# Changing a minibinder against a RES domain-containing protein

The target was a RES domain-containing protein from Sphingosinicella sp. BN140058.

Target sequence: MHAAGKGALFYGLRNQTWRWDAPDGSFGLLYLGETPIASFAETLLRWPATKRDVLWSDVDKRRLAFFETSRDLNLAQLHGSGVAAFGVQPEALAGTSYDECQAITAIVHDKSNLDGIRYRSRFNNDEFCIALFERAGAAVNLVTEGEPIDRDWAFDVLKDGGYNLIDL

Starting binder sequence: MMKLYLMIPSGSVIFNRKIDGKIVFVQLTRDEDGDLVFTIAKPADAEELSEEEIAELFREALERLEEREEQ

Predicted complex (target, then binder):
């Protein structure tokens, strides 16, 4: 959202706002969805979600851009068995404090050559998201700024997630 | 090859450029008050852009935004 997310979309949000952000702001991330649904959730929903109404006007102000990778991404798998492998408490992945997740991000960034972190969308656990480290930016290319969000599609996605699309 | 997705504001244009081997992303947004917000996102280890390079990116972003607004 423009008003709530003013500033750079790419690499520039170094203010510890998002779950996997660098805790000291020393590097930027790009948050991407592996599916349109995952991207929708990352943009329009806040976790934990206590409000289930989503305004169509908020959705209608966006387009869906897509990127293609230029090579395979090597990602820390913060899902499934990877949660235990990184020593992460399951509660940290779902909690309202991002401190443990951000600390993990710093370790992965500083102690490995990995391109980013792969994790499940909390909106839909069948969907995956990537927090891509800025050093891997050359591995993704913007293909199109995208098309307006289809209203019927948005309604179905929100309904399946237990949300209401409100047209005021 | 893998497809990845991002939702962006409709009042925005975005594009990337490769400068010195690093991908630089450019965003220009006209907010609801009519003001322009111009952002260049580059990796922390990328060299600083010159004033001329910044001006070229802004000009290109503005041309793209105005073309979209004319639709």
């Amino acid at each position: 959202m423009h008003a709530a997310g003013k500033g750079a979309l790419f690499y520039g949000l170094r203010n510890q706002t998002w779950r996997w952000d660098a805790p000291d702001g020393s590097f930027g991330l790009l948050y991407l969805g592996e599916t349109p649904i995952a991207s929708f959730a990352e943009t329009l929903l806040r976790w934990p979600a206590t409000k289930r109404d989503v305004l169509w006007s908020d959705v209608d102000k966006r387009r869906l851009a897509f990127f293609e990778t230029s090579r395979d991404l090597n990602l820390a798998q913060l899902h499934g068995s990877g949660v235990a492998a990184f020593g992460v408490q399951p509660e940290a992945l779902a909690g309202t404090s991002y401190d443990e997740c951000q600390a993990i991000t710093a370790i992965v960034h500083d102690k490995s050559n990995l391109d980013g972190i792969r994790y499940r969308s909390r909106f839909n656990n069948d969907e995956f998201c990537i927090a891509l480290f800025e050093r891997a930016g050359a591995a993704v290319n913007l293909v199109t700024e995208g098309e307006p969000i289809d209203r019927d599609w948005a309604f179905d996605v929100l309904k399946d997630g237990g949300y209401n699309l409100i047209d005021l | 090859m893998m497809k990845l997705y991002l939702m962006i504001p409709s009042g925005s244009v975005i594009f990337n450029r490769k400068i010195d081997g690093k991908i630089v992303f450019v965003q220009l947004t006209r907010d609801e008050d009519g003001d322009l917000v111009f952002t260049i996102a580059k990796p922390a280890d990328a060299e600083e852009l010159s004033e001329e390079e910044i001006a070229e990116l802004f000009r290109e972003a503005l041309e793209r935004l105005e073309e979209r607004e004319e639709q």

All structures and binding effects here came from computation, not measurement.

## Strands 1 and 2 and the loop between them

Design 1 changed L to M at position 6. Compared with the starting binder, it showed a predicted gain in affinity and became the incumbent, the best design so far. In binder strand 1, the leucine had rested against target F10 and F67. Methionine kept F67 and the backbone hydrogen bond with target A65, but exchanged F10 for L30 and L32. Its longer, unbranched side chain probably fitted this hydrophobic patch more easily.

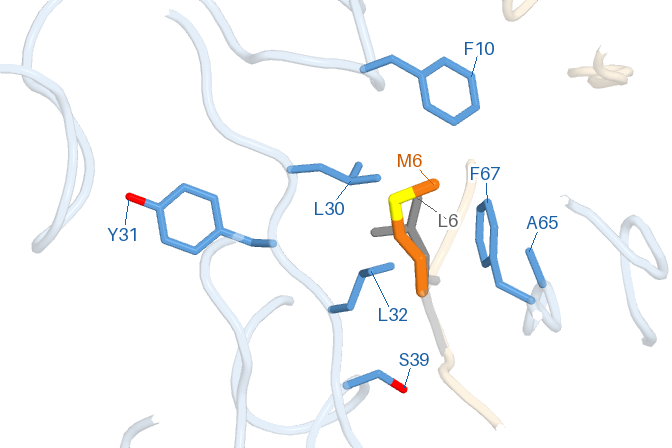
L to M at position 6 near target F10, L30, L32 and F67, with the old side chain in gray, the new one in orange and target residues in blue. Throughout, dashed lines are the polar contacts of just the one model drawn; the description keeps to bonds found in a majority of the models.

Design 2 changed N to Q at position 16. Its modelled grip on the target was tighter than before, and it became the incumbent. The asparagine, in strand 2, had touched target L142 and hydrogen-bonded to its backbone. Glutamine kept that bond and also lay against target N141, forming a hydrogen bond there too. The extra methylene seemed to give the amide the reach to serve both residues.

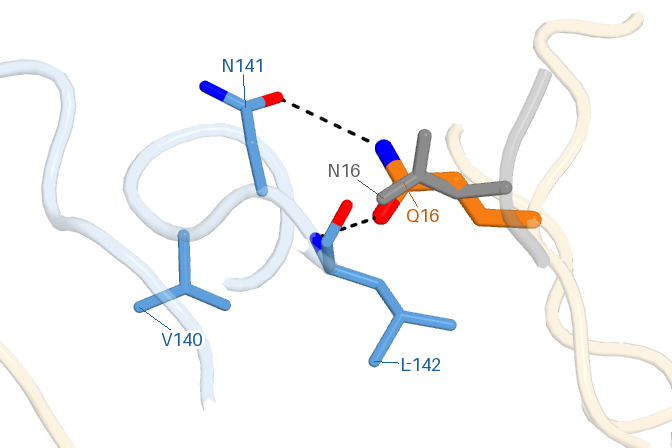
N to Q at position 16, beside target V140, N141 and L142.

Design 3 tried Q to E at position 16; binding dropped, per the model, and glutamine stayed. Glutamate still touched target N141 and bonded to the L142 backbone, but the hydrogen bond to N141 was gone. A carboxylate has nearly the shape of an amide, yet it is charged and cannot donate hydrogen bonds, which may have suited this site less well.

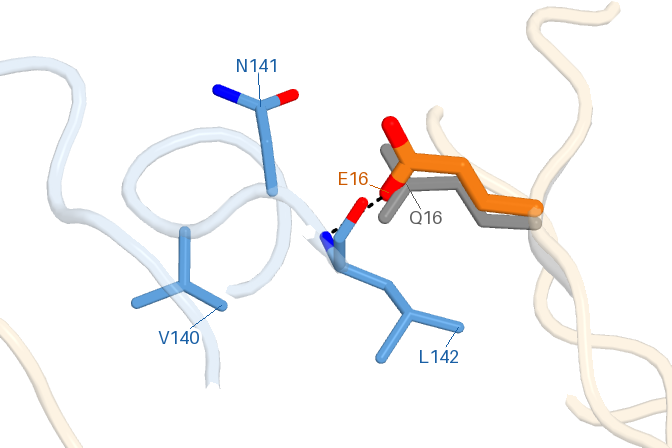
Q to E at position 16, beside target V140, N141 and L142.

Design 4 combined L to F at position 4 with S to P at position 10. The pair was predicted to make the binder more potent than the incumbent, and both changes were carried forward. In strand 1, phenylalanine kept the leucine's contacts with target L32, E34 and I130 and extended to T69 and L73. In the following loop, serine had hydrogen-bonded to the target backbone from D60 to R63. Proline gave up those bonds and leaned against K61 and R62, while binder M6 let go of target L30. A better-filled pocket or a stiffer loop could each have helped, and neither change was tested alone.

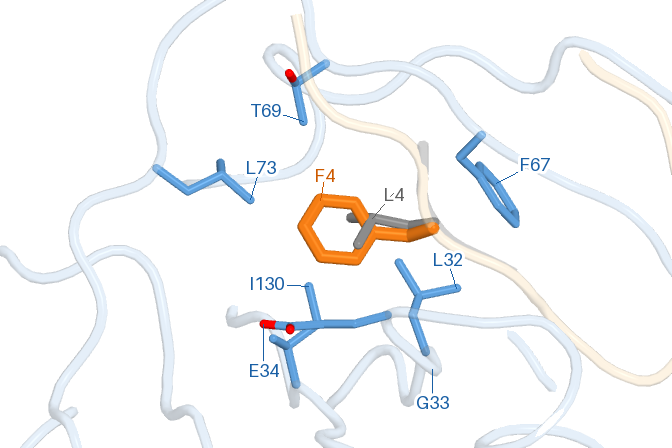
L to F at position 4, among target L32, E34, T69, L73 and I130.

## The sheet facing target F10

Design 5 changed A to M at position 41. It showed a predicted loss of affinity relative to the incumbent and was set aside. The alanine, in strand 4, had only grazed target F10 and Y11. Methionine met target G28, L29, L30, F133 and E134, but the binder settled in a different position, and its M6 and P9 lost target L9 while its I14 lost F10. The larger side chain apparently found room at the expense of the existing fit.

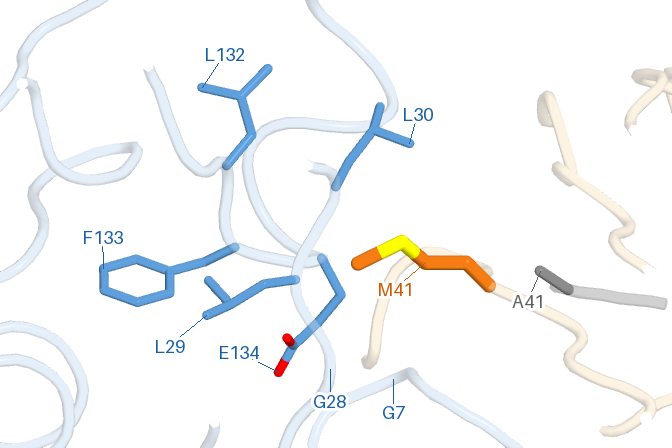
A to M at position 41, near target G28, L29, L30, F133 and E134.

Design 6 changed F to V at position 25. Its computed grip was far looser than before, so phenylalanine remained. The ring, in strand 3, had lain against target F10, whereas valine touched L9. Binder I14 also lost F10, and binder M6 and P9 lost L9. This suggested that the large aromatic side chain organized a hydrophobic cluster that valine was too small to support.

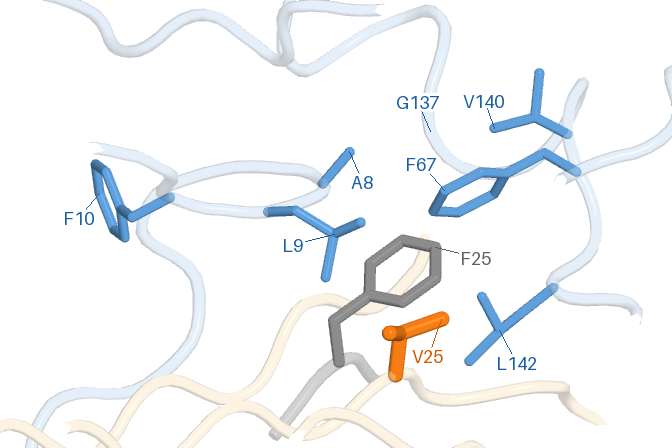
F to V at position 25, near target L9, F10, F67 and L142.

## Strand 1 and the neighboring sheet

Design 7 tried Y to W at position 5; binding held about steady, per the model, and the incumbent stood. Like tyrosine, tryptophan lay across target E34, T35, P36, L64 and F66, with its backbone bonded to G33 and S39. Either ring seemed able to cover this surface, and the larger one found no new partner.

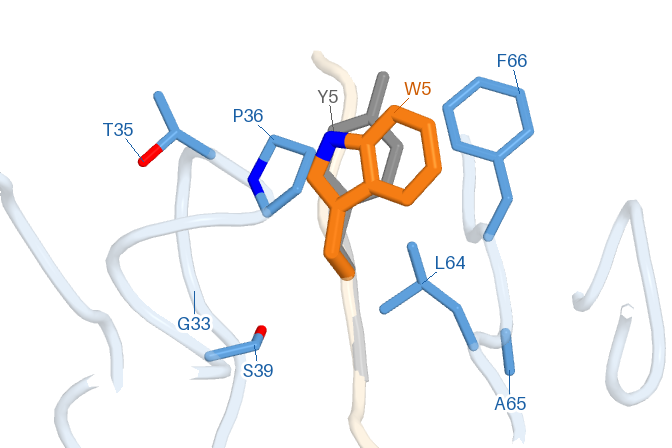
Y to W at position 5, beside target T35, P36, L64 and F66.

Design 8 paired I to V at position 8 with T to E at position 39. The pair was expected to leave the binder about as potent as the incumbent, and neither change was kept. Valine preserved the backbone bond and contact with target R63 but fell short of A65. In strand 4, threonine had had no lasting partner on the target, and glutamate merely brushed target A8. Both differences were probably minor, although opposing effects could have cancelled.

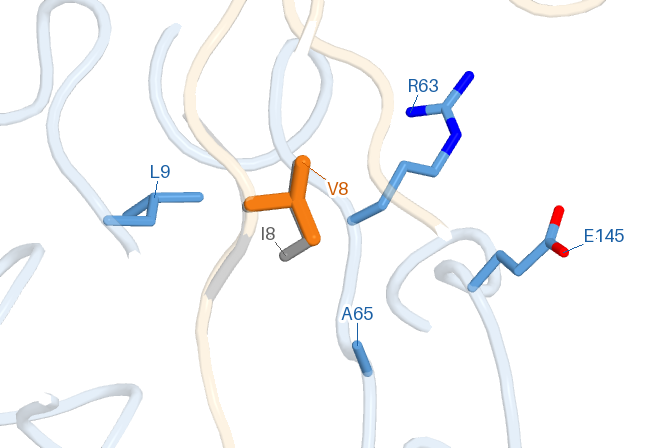
I to V at position 8, near target L9, R63, A65 and E145.

Design 9 changed F to H at position 4. Against the incumbent, it showed a large predicted loss of affinity and was dropped. Histidine retained target L32, E34 and I130 and the backbone bond with F67, but did not reach T69 or L73. The original leucine had made the same contacts as histidine, so reach may have been only part of the problem. Placing a polar ring among largely hydrophobic side chains was likely costly too.

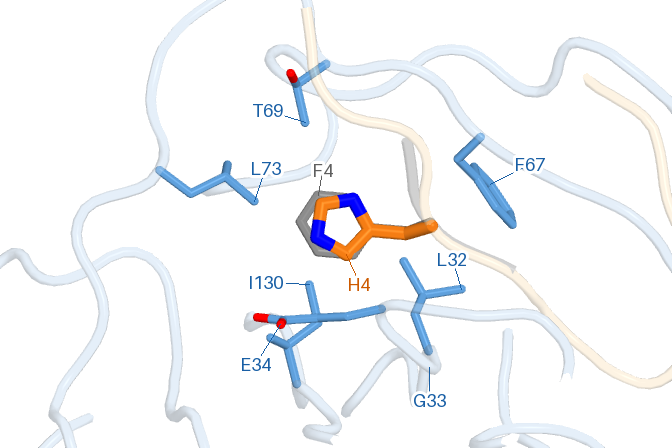
F to H at position 4, among target L32, E34, T69, L73 and I130.

## From target T43 across to L142

Design 10 changed I to M at position 14. Its modelled grip was looser than before, and isoleucine stayed. In strand 2, methionine kept the contacts with target F10 and L142 and added F67, so the contacts did not explain the result. One possibility was that the stiffer, beta-branched isoleucine supported the strand better.

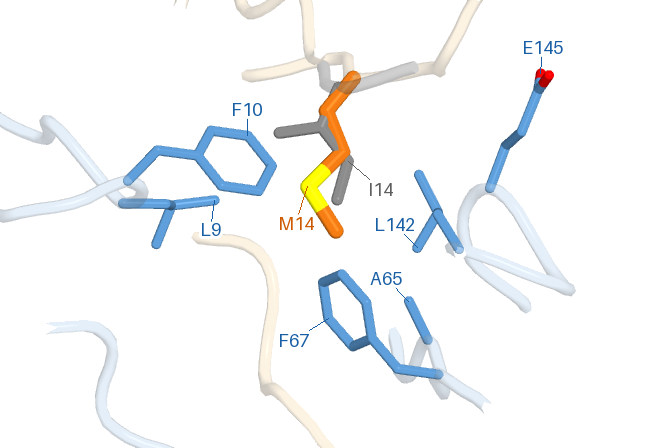
I to M at position 14, near target F10, F67 and L142.

Design 11 tried M to N at position 7; predicted binding barely moved, and the change was not adopted. Methionine had nestled among target F40, T43, R62 and I149. Asparagine lost I149, touched S39 and F40, and hydrogen-bonded to T43 and R62. In this partly polar site, the new bonds plausibly made up for the lost hydrophobic contact.

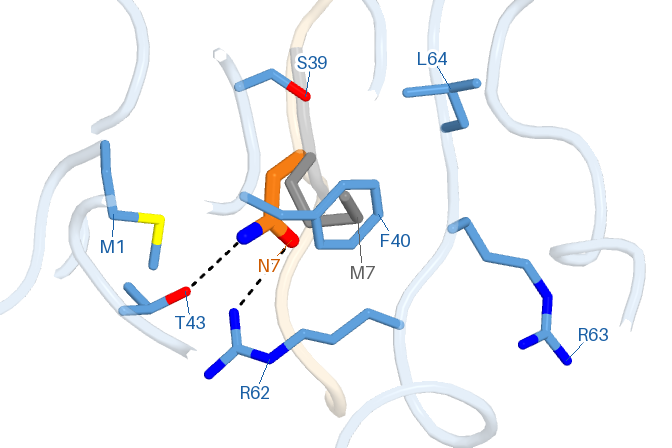
M to N at position 7, beside target S39, F40, T43 and R62.

Design 12 combined Q to Y at position 16 with F to L at position 25. Together they were predicted to make the binder far less potent than the incumbent, and both were discarded. Tyrosine touched target L142 but lost N141 and the hydrogen bond to the L142 backbone. Leucine kept target F10 and added F67 and L142, while binder Q27 lost its bond to the target G7 backbone. Missing polar bonds and the removal of the ring at position 25 were both plausible causes, and this design could not separate them.

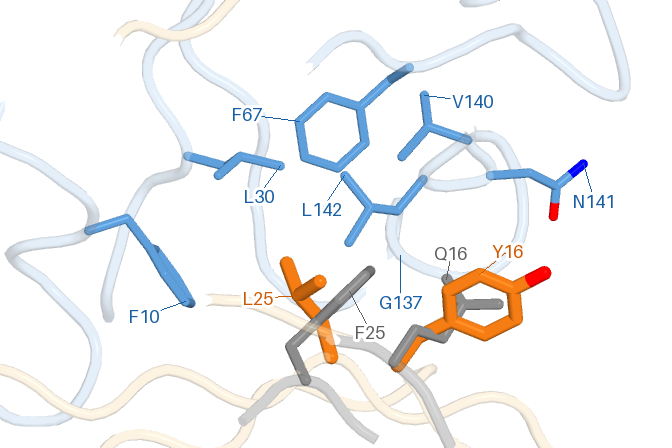
F to L at position 25 and Q to Y at position 16, near target F10, F67, N141 and L142.

## The target's K6 to F10 loop and nearby sites

Design 13 paired Y to W at position 5 with Q to M at position 27. It showed a computed loss of affinity, and the incumbent stood. Tryptophan kept most of the tyrosine's contacts, though not target L64. In strand 3, glutamine had touched target L9 and hydrogen-bonded to the backbone of G7 and L9. Methionine lay against L9 and F10 without those bonds. Because tryptophan alone had made little difference, position 27 was the likelier cause.

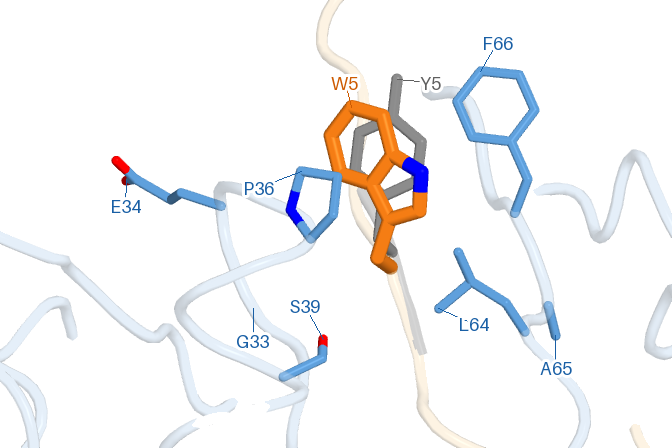
Y to W at position 5, beside target E34, P36, L64 and F66.

Design 14 changed Q to M at position 27 on its own. Its predicted grip was far looser than the incumbent's, so glutamine was retained. The bonds to target G7 and L9 again disappeared, and this time methionine found no consistent partner. Both designs pointed to the value of an amide that could bond to the loop's backbone. The hydrophobic contacts methionine made in design 13 may have softened the loss there.

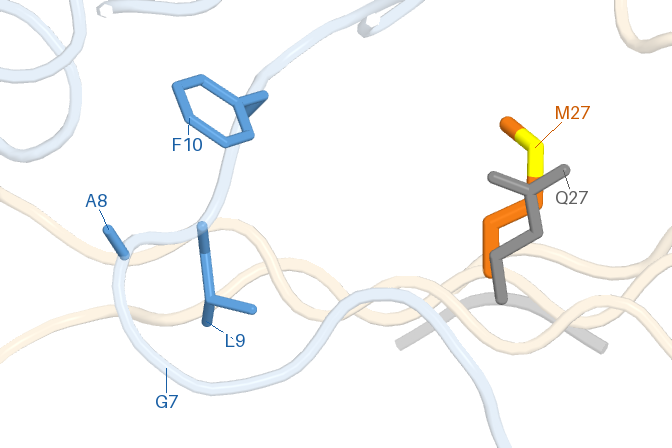
Q to M at position 27, near target G7, A8, L9 and F10.

Design 15 tried T to F at position 29; binding stayed much the same, per the model, and threonine was kept. Threonine, also in strand 3, had made no regular contact with the target, while phenylalanine reached target G7 and A8. Those small residues probably offered the ring too little surface to matter.

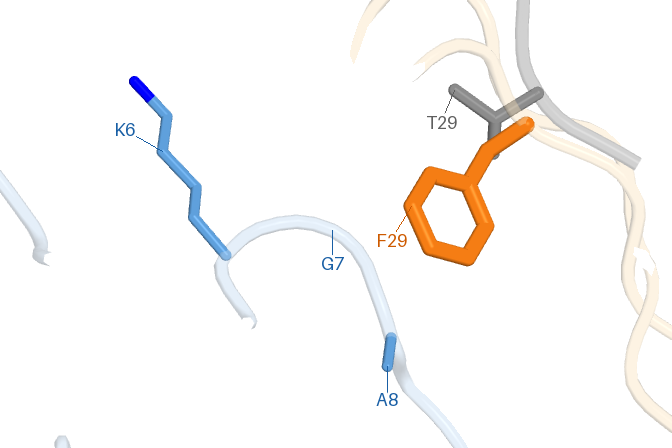
T to F at position 29, near target K6, G7 and A8.

Design 16 changed P to F at position 9. This was expected to render the binder less potent than the incumbent, and it went no further. Phenylalanine kept the proline's contact with target L9 and added K6, but elsewhere binder Q16 parted from target N141 and binder I23 from target A138. Proline may have held the loop after strand 1 in a shape that favored the wider fit.

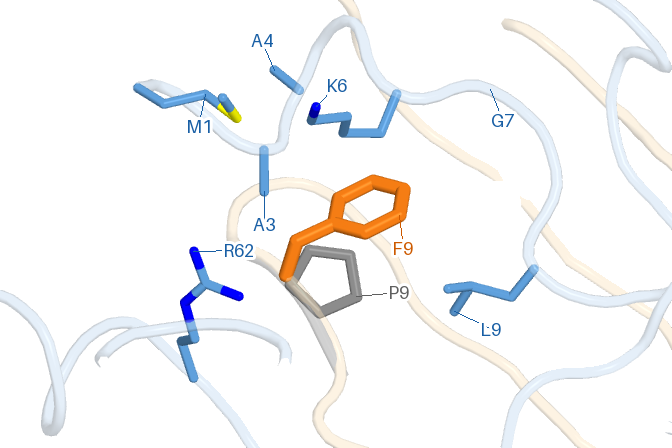
P to F at position 9, near target K6, G7, L9 and R62.

Design 17 changed Q to L at position 16. Compared with the incumbent, it showed a large predicted loss of affinity and was not kept. Like tyrosine, leucine touched target L142 but lost N141 and the bond to the L142 backbone, and binder Q27 again lost its bond to target G7. The glutamine's bond to N141 had also vanished in designs 7 and 11 at little predicted cost, so the backbone bond may have been the more important one.

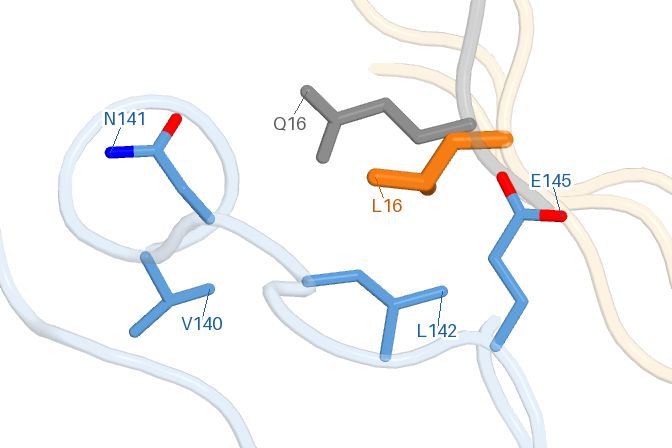
Q to L at position 16, near target V140, N141, L142 and E145.

## The complex and the target's preferences

Design 4 was the best overall, with a confidently modelled interface and much stronger predicted binding than the starting binder. It carried L to F at position 4, L to M at position 6, S to P at position 10 and N to Q at position 16.

Final binder sequence: MMKFYMMIPPGSVIFQRKIDGKIVFVQLTRDEDGDLVFTIAKPADAEELSEEEIAELFREALERLEEREEQ

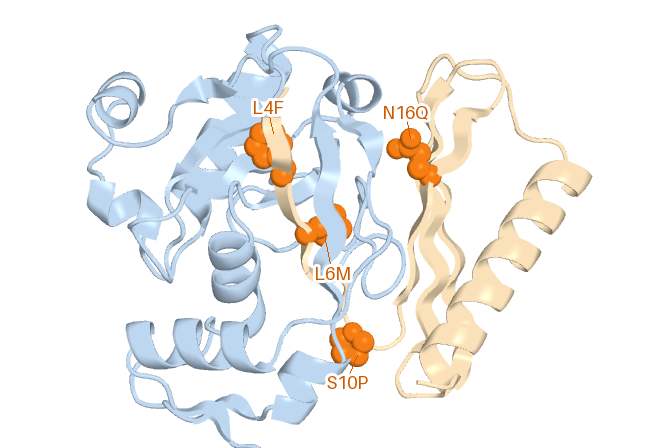
The whole final complex, with the target in pale blue, the binder in pale orange and side chains that differ from the start as orange spheres.

The predictions favored a binder whose strand 1 paired backbone to backbone with the target strand from R63 to T69. Along it, they favored a large nonpolar side chain, phenylalanine, at position 4 and a flexible methionine at position 6, both near target L32. Position 5 accepted tyrosine or tryptophan, and position 7 methionine or asparagine. The following loop did best with proline at position 9, while proline at position 10 was supported only together with phenylalanine at position 4.

Around target F10, the predictions favored isoleucine at position 14, phenylalanine at position 25 and a small alanine at position 41. On either side, they favored glutamine at position 16, bonding to target N141 and the L142 backbone, and at position 27, bonding to the G7 and L9 backbone. They argued against a polar ring at position 4, a small side chain at position 25, bulk at positions 9 or 41, a negative charge at position 16, and exchanging either glutamine for a hydrophobic residue.